Scientist: The target is dihydrofolate reductase from Gammaproteobacteria: MSVNYSLVAARSRNHIIGRDADIPWQVKGEQALFKKITLGGCLVMGRRTFESIGRPLPGRISIVVTRQNDYKPEGCLVAHDIEEGLKQAEASERPIFVIGGGELYAATLARAQRVHLTTIDLEVEGNVFFPQFPTDAFTCTHTEHFQSNHNYCYQIFDRNQTEVP

The starting nanobody is: EVQLVESGGGLVQPGGSLRLSCAASGFSINTRIMSWVRQAPGKGLEWIGRIYGGGETYYNPSLKSLVTISRDNSKNTLYLQMNSLRAEDTATYYCATKGSKRYLPDAMDYWGQGTTVTVSS

The two are predicted to dock like this:
């Protein structure tokens, strides 16, 4: 079953998205950008990502993907694999955003229609990477630069269409 | 109503051990990141460590050999075991949980009132 969804991610210049359970940077403005991108949408996330946020985000539907039985965070939908999570998200009829962590990004990038990618202008040590980005499959359709305590660059990548009209 | 109540502080001699407790109410501790943080007199906050709902623990590297975080889900209670205590471990110890936006340290929504540990000979 084909579901139209986007990824939303922030990474360092050396493609780090985390170190174990930590995000190895703090950047003013990145949360407001994330809110602007995702408000009104349906968020699909792993359990550890949800727990790092701490509660469902206002104005969005939260779907938490976990194998744990009886995991019932208040205000969230729960799925026990990514396919179930995407089907639930499709039923919402809202824009669908996969927001992490690394395992979910890796499982979903190959079929994503759009990637919202913020690159933080620093290199950090870490052990969780954003997946290898298949640049031949996407076109960058938006680039915006921000100055902050660490500068960052927000890009939108749209999956190339190969069909003849 | 979310509440966090720490207990188990007190006076302990150098080299001693102490276990602190954090009783949580208003939520299940197995669905949130729980953290321990301390503040020595006249100092800023120092992160000790955290535990995820799945049981994964992470520690401040400078304290890793001295502390252990555990929990009892049936009692909805978080624990901090501290060993080989020194005078510099004198502080107020807080448990906390996140309840806000991703990426920010000030995203911790709920704090207990703290329990004081004094290490003195």
């Amino acid at each position: 079953m084909s579901v139209n969804y986007s990824l939303v991610a922030a990474r360092s210049r050396n493609h780090i998205i985390g170190r174990d359970a930590d995000i190895p940077w703090q950047v003013k403005g990145e949360q407001a950008l994330f809110k602007k991108i995702t408000l009104g949408g349906c968020l699909v996330m792993g359990r550890r990502t949800f727990e790092s946020i701490g509660r469902p985000l206002p104005g969005r539907i939260s779907i938490v993907v976990t194998r744990q039985n009886d995991y019932k965070p208040e205000g969230c939908l729960v799925a026990h694999d990514i396919e179930e999570g995407l089907k639930q998200a499709e039923a919402s009829e809202r824009p669908i955003f996969v927001i992490g962590g690394g395992e979910l990004y890796a499982a979903t990038l190959a079929r994503a229609q759009r990637v919202h990618l913020t690159t933080i202008d620093l290199e950090v040590e870490g052990n969780v990477f954003f997946p290898q980005f298949p640049t031949d499959a996407f076109t960058c359709t938006h680039t915006e630069h921000f100055q902050s305590n660490h500068n960052y660059c927000y890009q939108i990548f749209d999956r190339n269409q190969t069909e003849v009209p | 109503e979310v509440q966090l109540v720490e207990s188990g502080g007190g006076l302990v001699q150098p080299g001693g051990s102490l276990r602190l407790s954090c009783a949580a109410s208003g939520f299940s501790i197995n669905t949130r990141i729980m953290s321990w943080v301390r503040q020595a007199p006249g100092k800023g906050l120092e992160w000790i460590g955290r535990i995820y709902g799945g049981g994964e623990t992470y520690y401040n590297p400078s304290l890793k050999s001295l502390v252990t975080i555990s929990r009892d889900n049936s009692k909805n209670t978080l624990y901090l075991q501290m060993n080989s205590l020194r005078a510099e471990d004198t502080a107020t110890y807080y448990c906390a949980t996140k309840g806000s936006k991703r990426y920010l340290p000030d995203a911790m929504d709920y704090w207990g009132q703290g329990t004081t540990v004094t290490v003195s000979s």

All structures and binding effects here are predictions from computer-built interfaces, not measurements.

Numbering sequentially along each chain, what does I33H in the nanobody's CDR1 do?

Colleague: It comes out behind in the prediction. Neither the starting design nor this mutant can be placed reliably on the target, so there are no contacts to explain why histidine fares worse than isoleucine. The starting design remains the parent sequence, the best so far and the one each new mutant is made from and compared with.

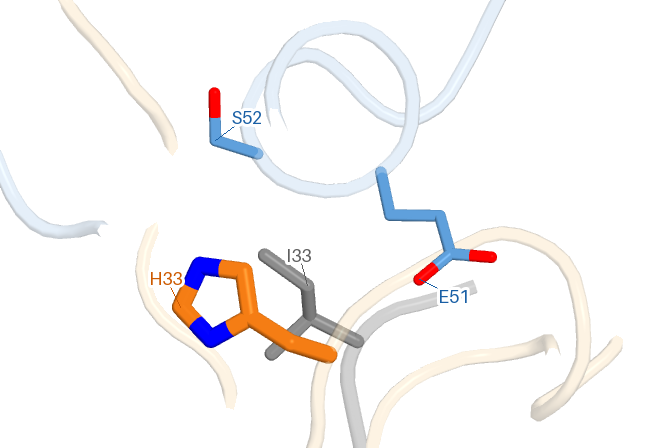
I33H near target Glu51 and Ser52, with the old side chain in gray, the new one in orange and target residues in blue. Dashes in these pictures mark polar contacts in a single prediction; the text counts only contacts that most of the models share.

Scientist: What about P105D, in CDR3?

Colleague: Predicted binding is improved. Where the proline version has no dependable placement, the nanobody now settles on the target, and its Asp105 forms a hydrogen bond to target Gln31 and a salt bridge with target Lys35. A carboxylate suits that pairing of an amide and a positive charge, and removing proline may also free the loop's backbone. P105D joins the parent sequence.

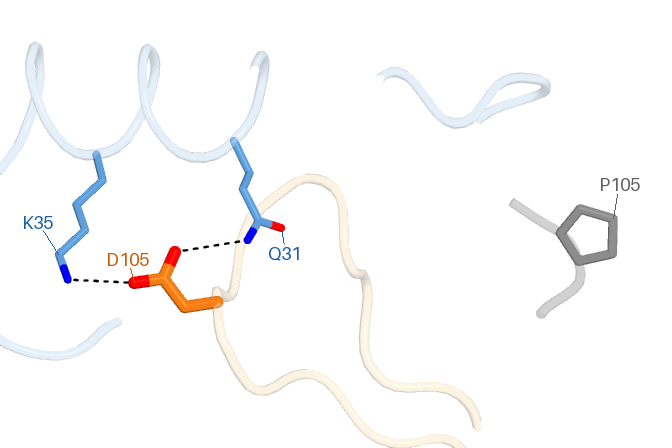
P105D with target Gln31 and Lys35, the old binder laid onto the new pose.

Scientist: How does K101G, in the same loop, fare?

Colleague: It is a large predicted loss. The binder's Lys101 only grazes target Gln26 and Gln31, yet with glycine there the model finds no convincing complex. Such light contacts don't explain a loss of this size. Perhaps glycine makes CDR3 too flexible to hold its shape. Lys101 stays.

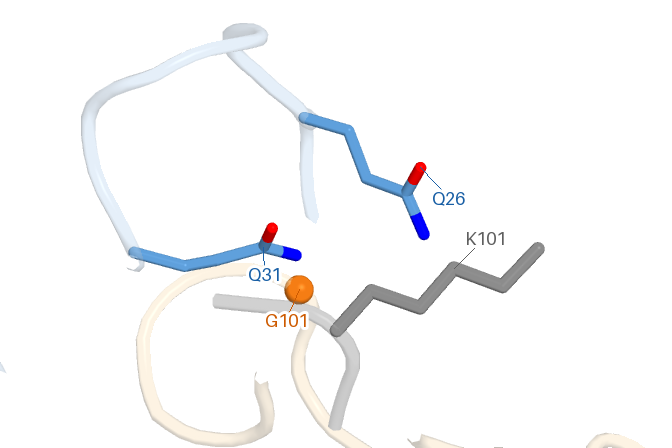
K101G beside target Gln26 and Gln31.

Scientist: And L104F, also in CDR3?

Colleague: That mutant is a poorer predicted binder. The binder's Leu104 rests against target Ile53, Arg55 and Leu57, whereas the phenylalanine version has no reliable placement. Both side chains are hydrophobic, so the likely issue is shape: a branched leucine may fit where a larger, flat ring cannot. Leucine is kept.

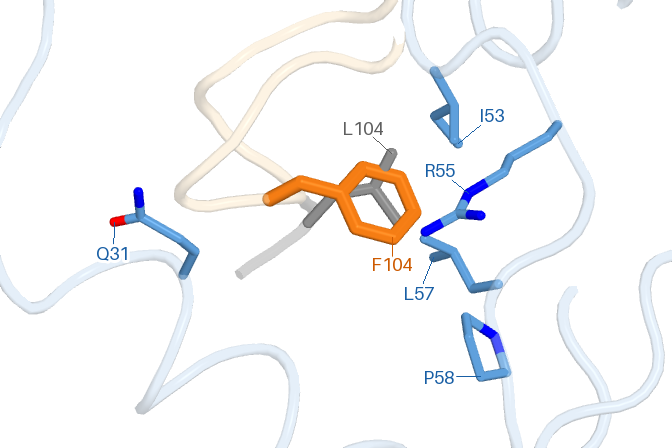
L104F among target Ile53, Arg55, Leu57 and Pro58.

Scientist: What happens with S100K, earlier in CDR3?

Colleague: Predicted binding is much weaker. The binder's Ser100 sits lightly against target Ile23, Ser52 and Ile53, and with lysine the arrangement of the complex becomes uncertain. A long, charged side chain is probably hard to accommodate beside those isoleucines. The parent sequence keeps serine.

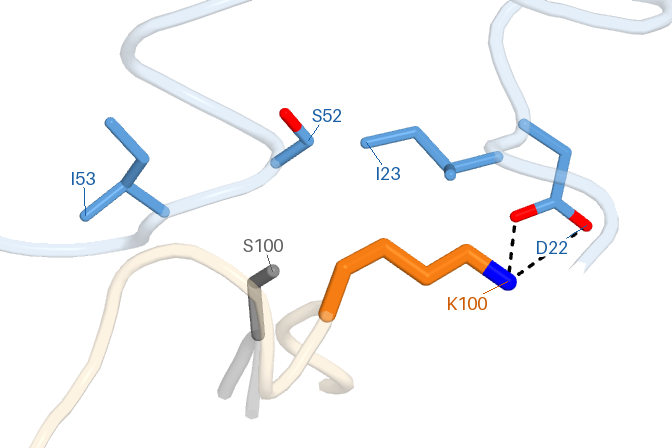
S100K with target Asp22, Ile23, Ser52 and Ile53.

Scientist: What does D105G do at the CDR3 position changed earlier?

Colleague: It reduces predicted binding. Glycine has no side chain to make the hydrogen bond to target Gln31 or the salt bridge with target Lys35, and the mutant cannot be positioned with confidence. Since both proline and glycine trail aspartate, the earlier gain seems to owe something to the carboxylate itself, beyond the removal of proline. Asp105 is retained.

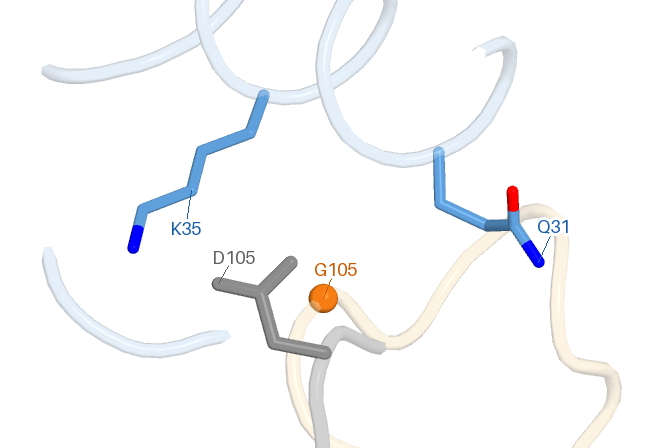
D105G next to target Gln31 and Lys35.

Scientist: How about Y103F, in the middle of CDR3?

Colleague: Predicted binding is essentially unchanged. The binder's Tyr103 lies against target Ile23, Phe34, Ile53 and Leu57, and phenylalanine meets the same hydrophobic group. This suggests that the ring does the work and the hydroxyl adds little. With no clear gain, tyrosine stays.

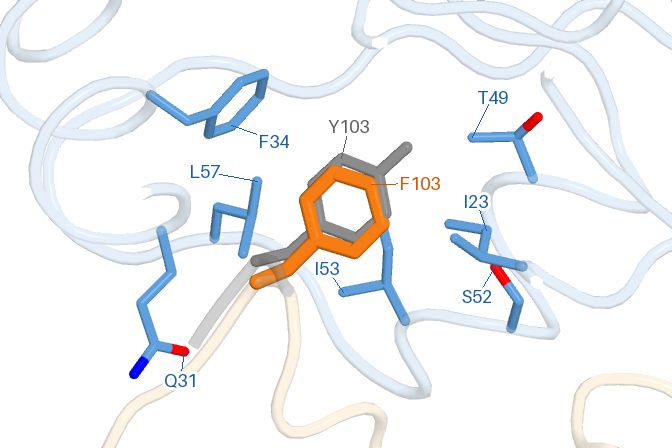
Y103F among target Ile23, Phe34, Ile53 and Leu57.

Scientist: What is the effect of S100L in CDR3?

Colleague: A predicted loss. Serine's glancing contacts with target Ile23, Ser52 and Ile53 give way to a complex too uncertain to interpret. Leucine might seem a natural partner for isoleucines, but it falls behind as lysine does, which points to size as a shared problem. The mutation is dropped.

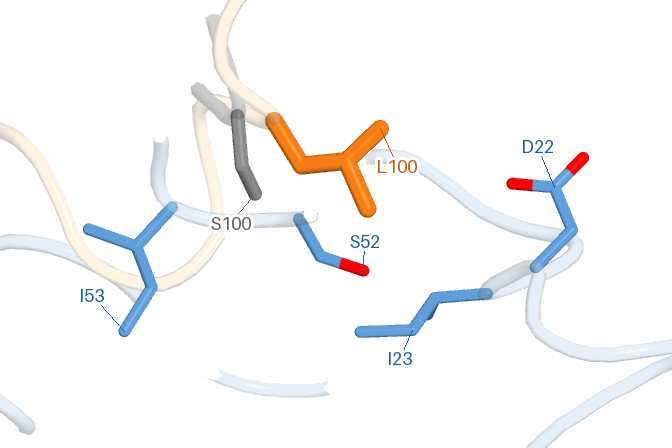
S100L beside target Asp22, Ile23, Ser52 and Ile53.

Scientist: Over in CDR2, what does Y58E do?

Colleague: It comes out about level in the prediction. The binder's Tyr58 leans on target Asp20 and hydrogen-bonds to target Arg48. Glutamate makes a salt bridge with that arginine but brings its negative charge close to the aspartate.

Elsewhere, the backbone of binder Gly54 gains hydrogen bonds to target Glu51 and Gln68. Against that, binder Thr31 loses its contact with target Tyr71, and binder Tyr52 loses a hydrogen bond to the backbone of target Asp20. These changes plausibly cancel, and the parent sequence keeps Tyr58.

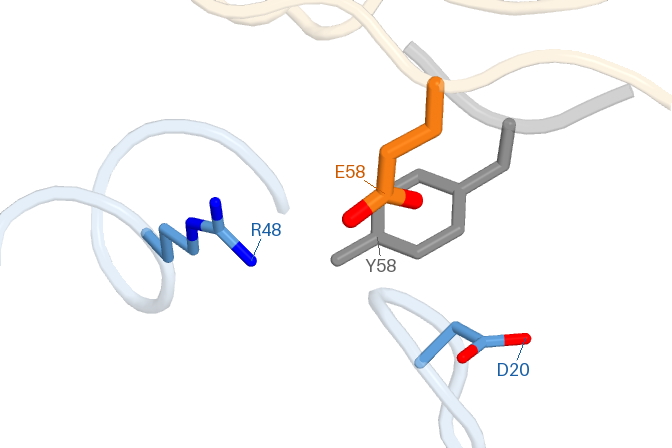
Y58E with target Asp20 and Arg48.

Scientist: And I33L, back in CDR1?

Colleague: This one is a far better predicted binder. In the parent sequence, Ile33 rests on target Glu51 and Ser52. Leu33 instead sits against target Ala21, and its backbone hydrogen-bonds to the backbone of target Glu51. Binder Arg50 also gains contact with target Asp22, and binder Tyr58 with target Ala21, although binder Tyr52 gives up its hydrogen bond to the backbone of target Asp20.

Leucine is the same size as isoleucine but branches farther from the main chain, which may let the backbones pair. Histidine also branches farther out and did not help, albeit in the starting design, so an aliphatic side chain may matter too. I33L is carried forward with P105D.

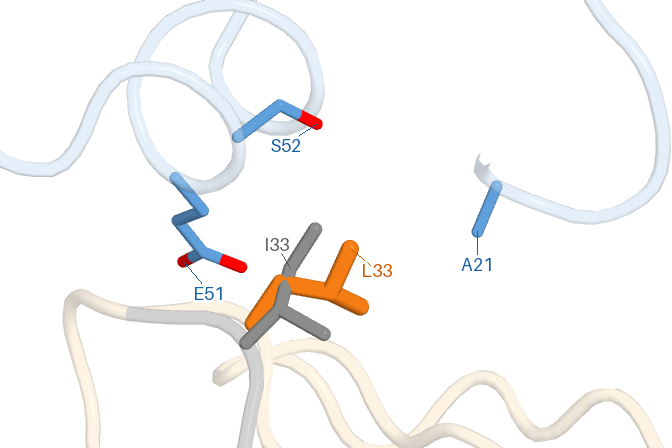
I33L near target Ala21, Glu51 and Ser52.

Scientist: On that parent sequence, how does S100R in CDR3 fare?

Colleague: It falls far behind in the prediction. The binder's Ser100 still just brushes target Ile23, Ser52 and Ile53, and the arginine mutant has no trustworthy placement. That fits the idea of limited room here, with charge a possible further cost. Serine remains.

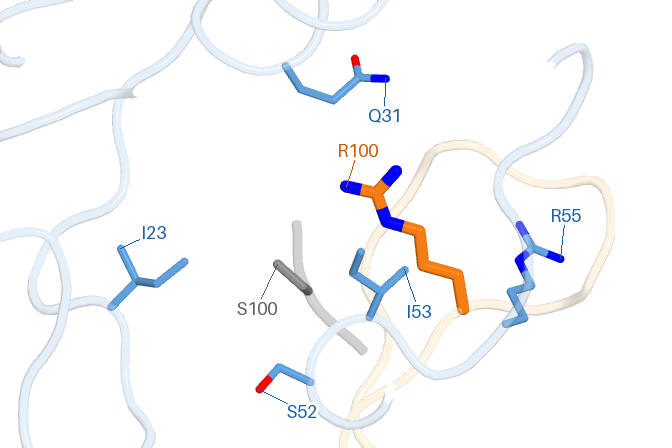
S100R laid onto the earlier design's pose, with target Ile23, Ser52, Ile53 and Arg55.

Scientist: What about G53Y, in CDR2?

Colleague: Predicted binding is sharply reduced. The binder's Gly53 makes a backbone hydrogen bond to target Glu51, and with tyrosine no well-defined complex emerges. Glycine permits close approaches and backbone angles that other residues resist, so a bulky ring may crowd the target or distort the turn. Glycine is kept.

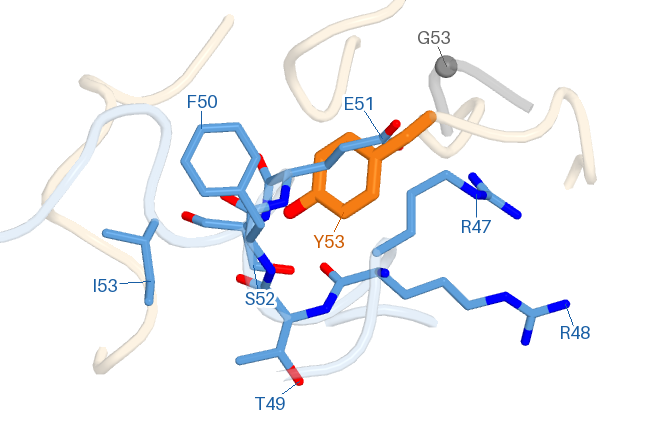
G53Y laid onto the earlier design's pose, with target residues Arg47 through Ile53.

Scientist: What comes of T31Y, in CDR1?

Colleague: A predicted gain. The binder's Thr31 touches target Tyr71 and Pro73. Tyrosine keeps those contacts, adds packing against target Lys72 and hydrogen-bonds to that lysine's backbone. This target loop appears to have room for a larger side chain that covers more surface and offers a polar group. The parent sequence now carries T31Y/I33L/P105D.

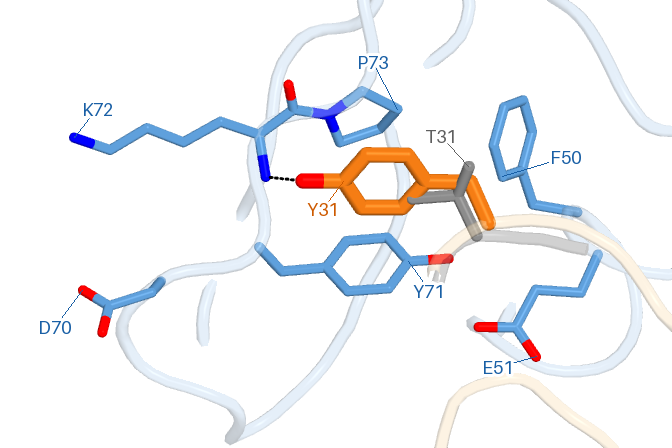
T31Y alongside target Tyr71, Lys72 and Pro73.

Scientist: With those mutations in place, what does S100K in CDR3 do?

Colleague: Predicted binding is weaker, though the drop is smaller than before. The binder's Ser100 makes only faint contact with target Ser52 and Ile53. This time the lysine mutant can be placed, with its side chain against target Ile23 and Ser52. The improved CDR1 may help hold the complex together, but the added packing apparently does not repay the cost of fitting in a long, charged residue. Ser100 stays.

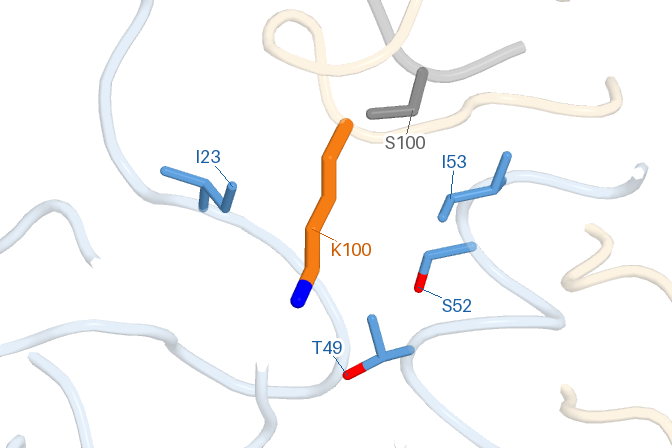
S100K among target Ile23, Thr49, Ser52 and Ile53.

Scientist: How does Y52W in CDR2 turn out?

Colleague: The mutant is a poorer predicted binder. Tryptophan meets target Ala21, Arg48 and Glu51, just as tyrosine does, but its neighbours lose out. Binder Arg50 no longer packs against target Ala21 and Asp22, nor binder Glu56 against target Arg48. The larger ring may nudge them away while finding no new partner itself. The parent sequence keeps Tyr52.

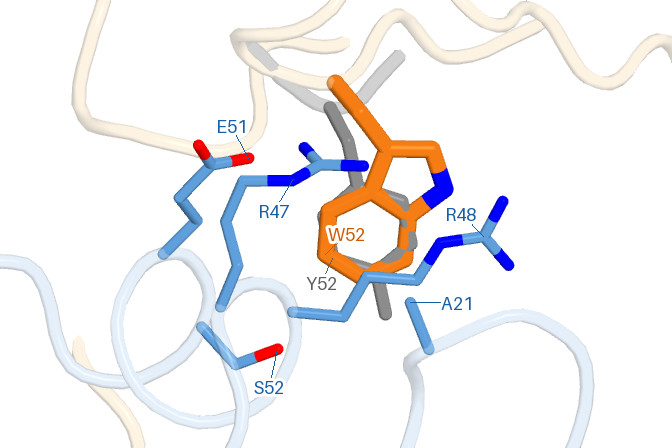
Y52W with target Ala21, Arg48 and Glu51.

Scientist: And Y103F in CDR3, on the current parent sequence?

Colleague: There is again no appreciable change in predicted binding. Either ring lies against target Phe34, Ile53 and Leu57, so the hydroxyl looks dispensable in this setting too. Tyrosine is retained.

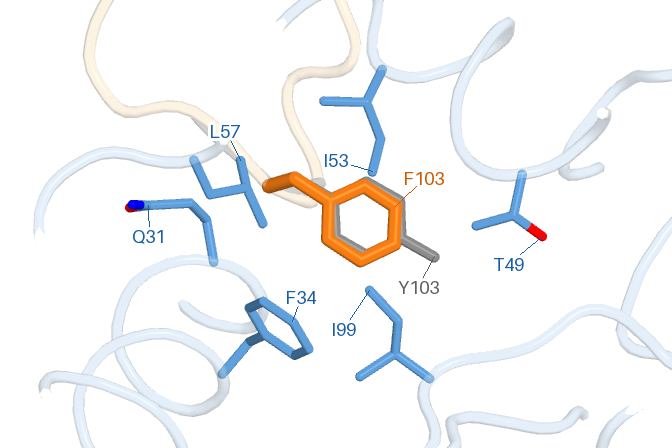
Y103F beside target Phe34, Ile53 and Leu57.

Scientist: Which design is best overall?

Colleague: T31Y/I33L/P105D, which comes out far ahead of the start in the prediction, with an interface modelled at moderate confidence. Its sequence is: EVQLVESGGGLVQPGGSLRLSCAASGFSINYRLMSWVRQAPGKGLEWIGRIYGGGETYYNPSLKSLVTISRDNSKNTLYLQMNSLRAEDTATYYCATKGSKRYLDDAMDYWGQGTTVTVSS

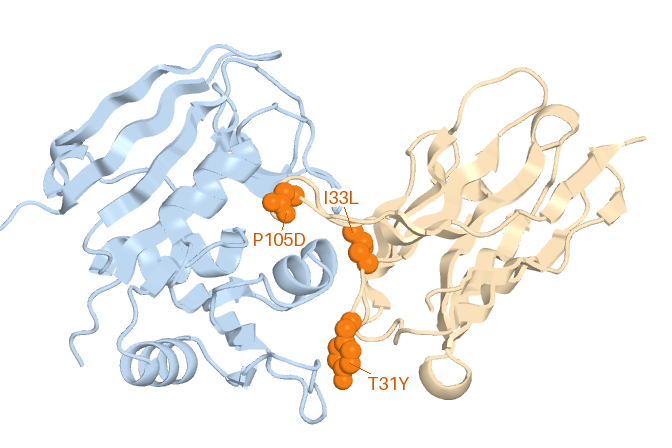
The whole final complex, with the target in pale blue, the binder in pale orange and the T31Y/I33L/P105D side chains as orange spheres.

Scientist: So what does this target want from a binder?

Colleague: In CDR3, the predictions favor a hydrophobic centre flanked by complementary charges. Tyrosine or phenylalanine at binder position 103 and leucine at 104 cover the patch formed by target Phe34, Ile53 and Leu57. Aspartate at binder position 105 pairs with target Lys35. Binder Arg102 and Asp106 form salt bridges with target Glu30 and Arg55 respectively, though no mutant tests them.

In CDR1, they favor tyrosine at 31, reaching the target loop from Tyr71 to Pro73, and leucine at 33, resting on target Ala21 while its backbone pairs with target Glu51. In CDR2, they favor glycine at 53 and tyrosine over tryptophan at 52, while 58 accepts tyrosine or glutamate. Further untested salt bridges link binder Arg50 to target Asp22, and binder Glu56 to target Arg47 and Arg48.

The predictions disfavor extra bulk at binder positions 52, 53, 100 and 104, glycine at 101 or 105, proline at 105 and histidine at 33. The binder's Ser100 and Lys101 show that even a residue making little contact can be costly to replace.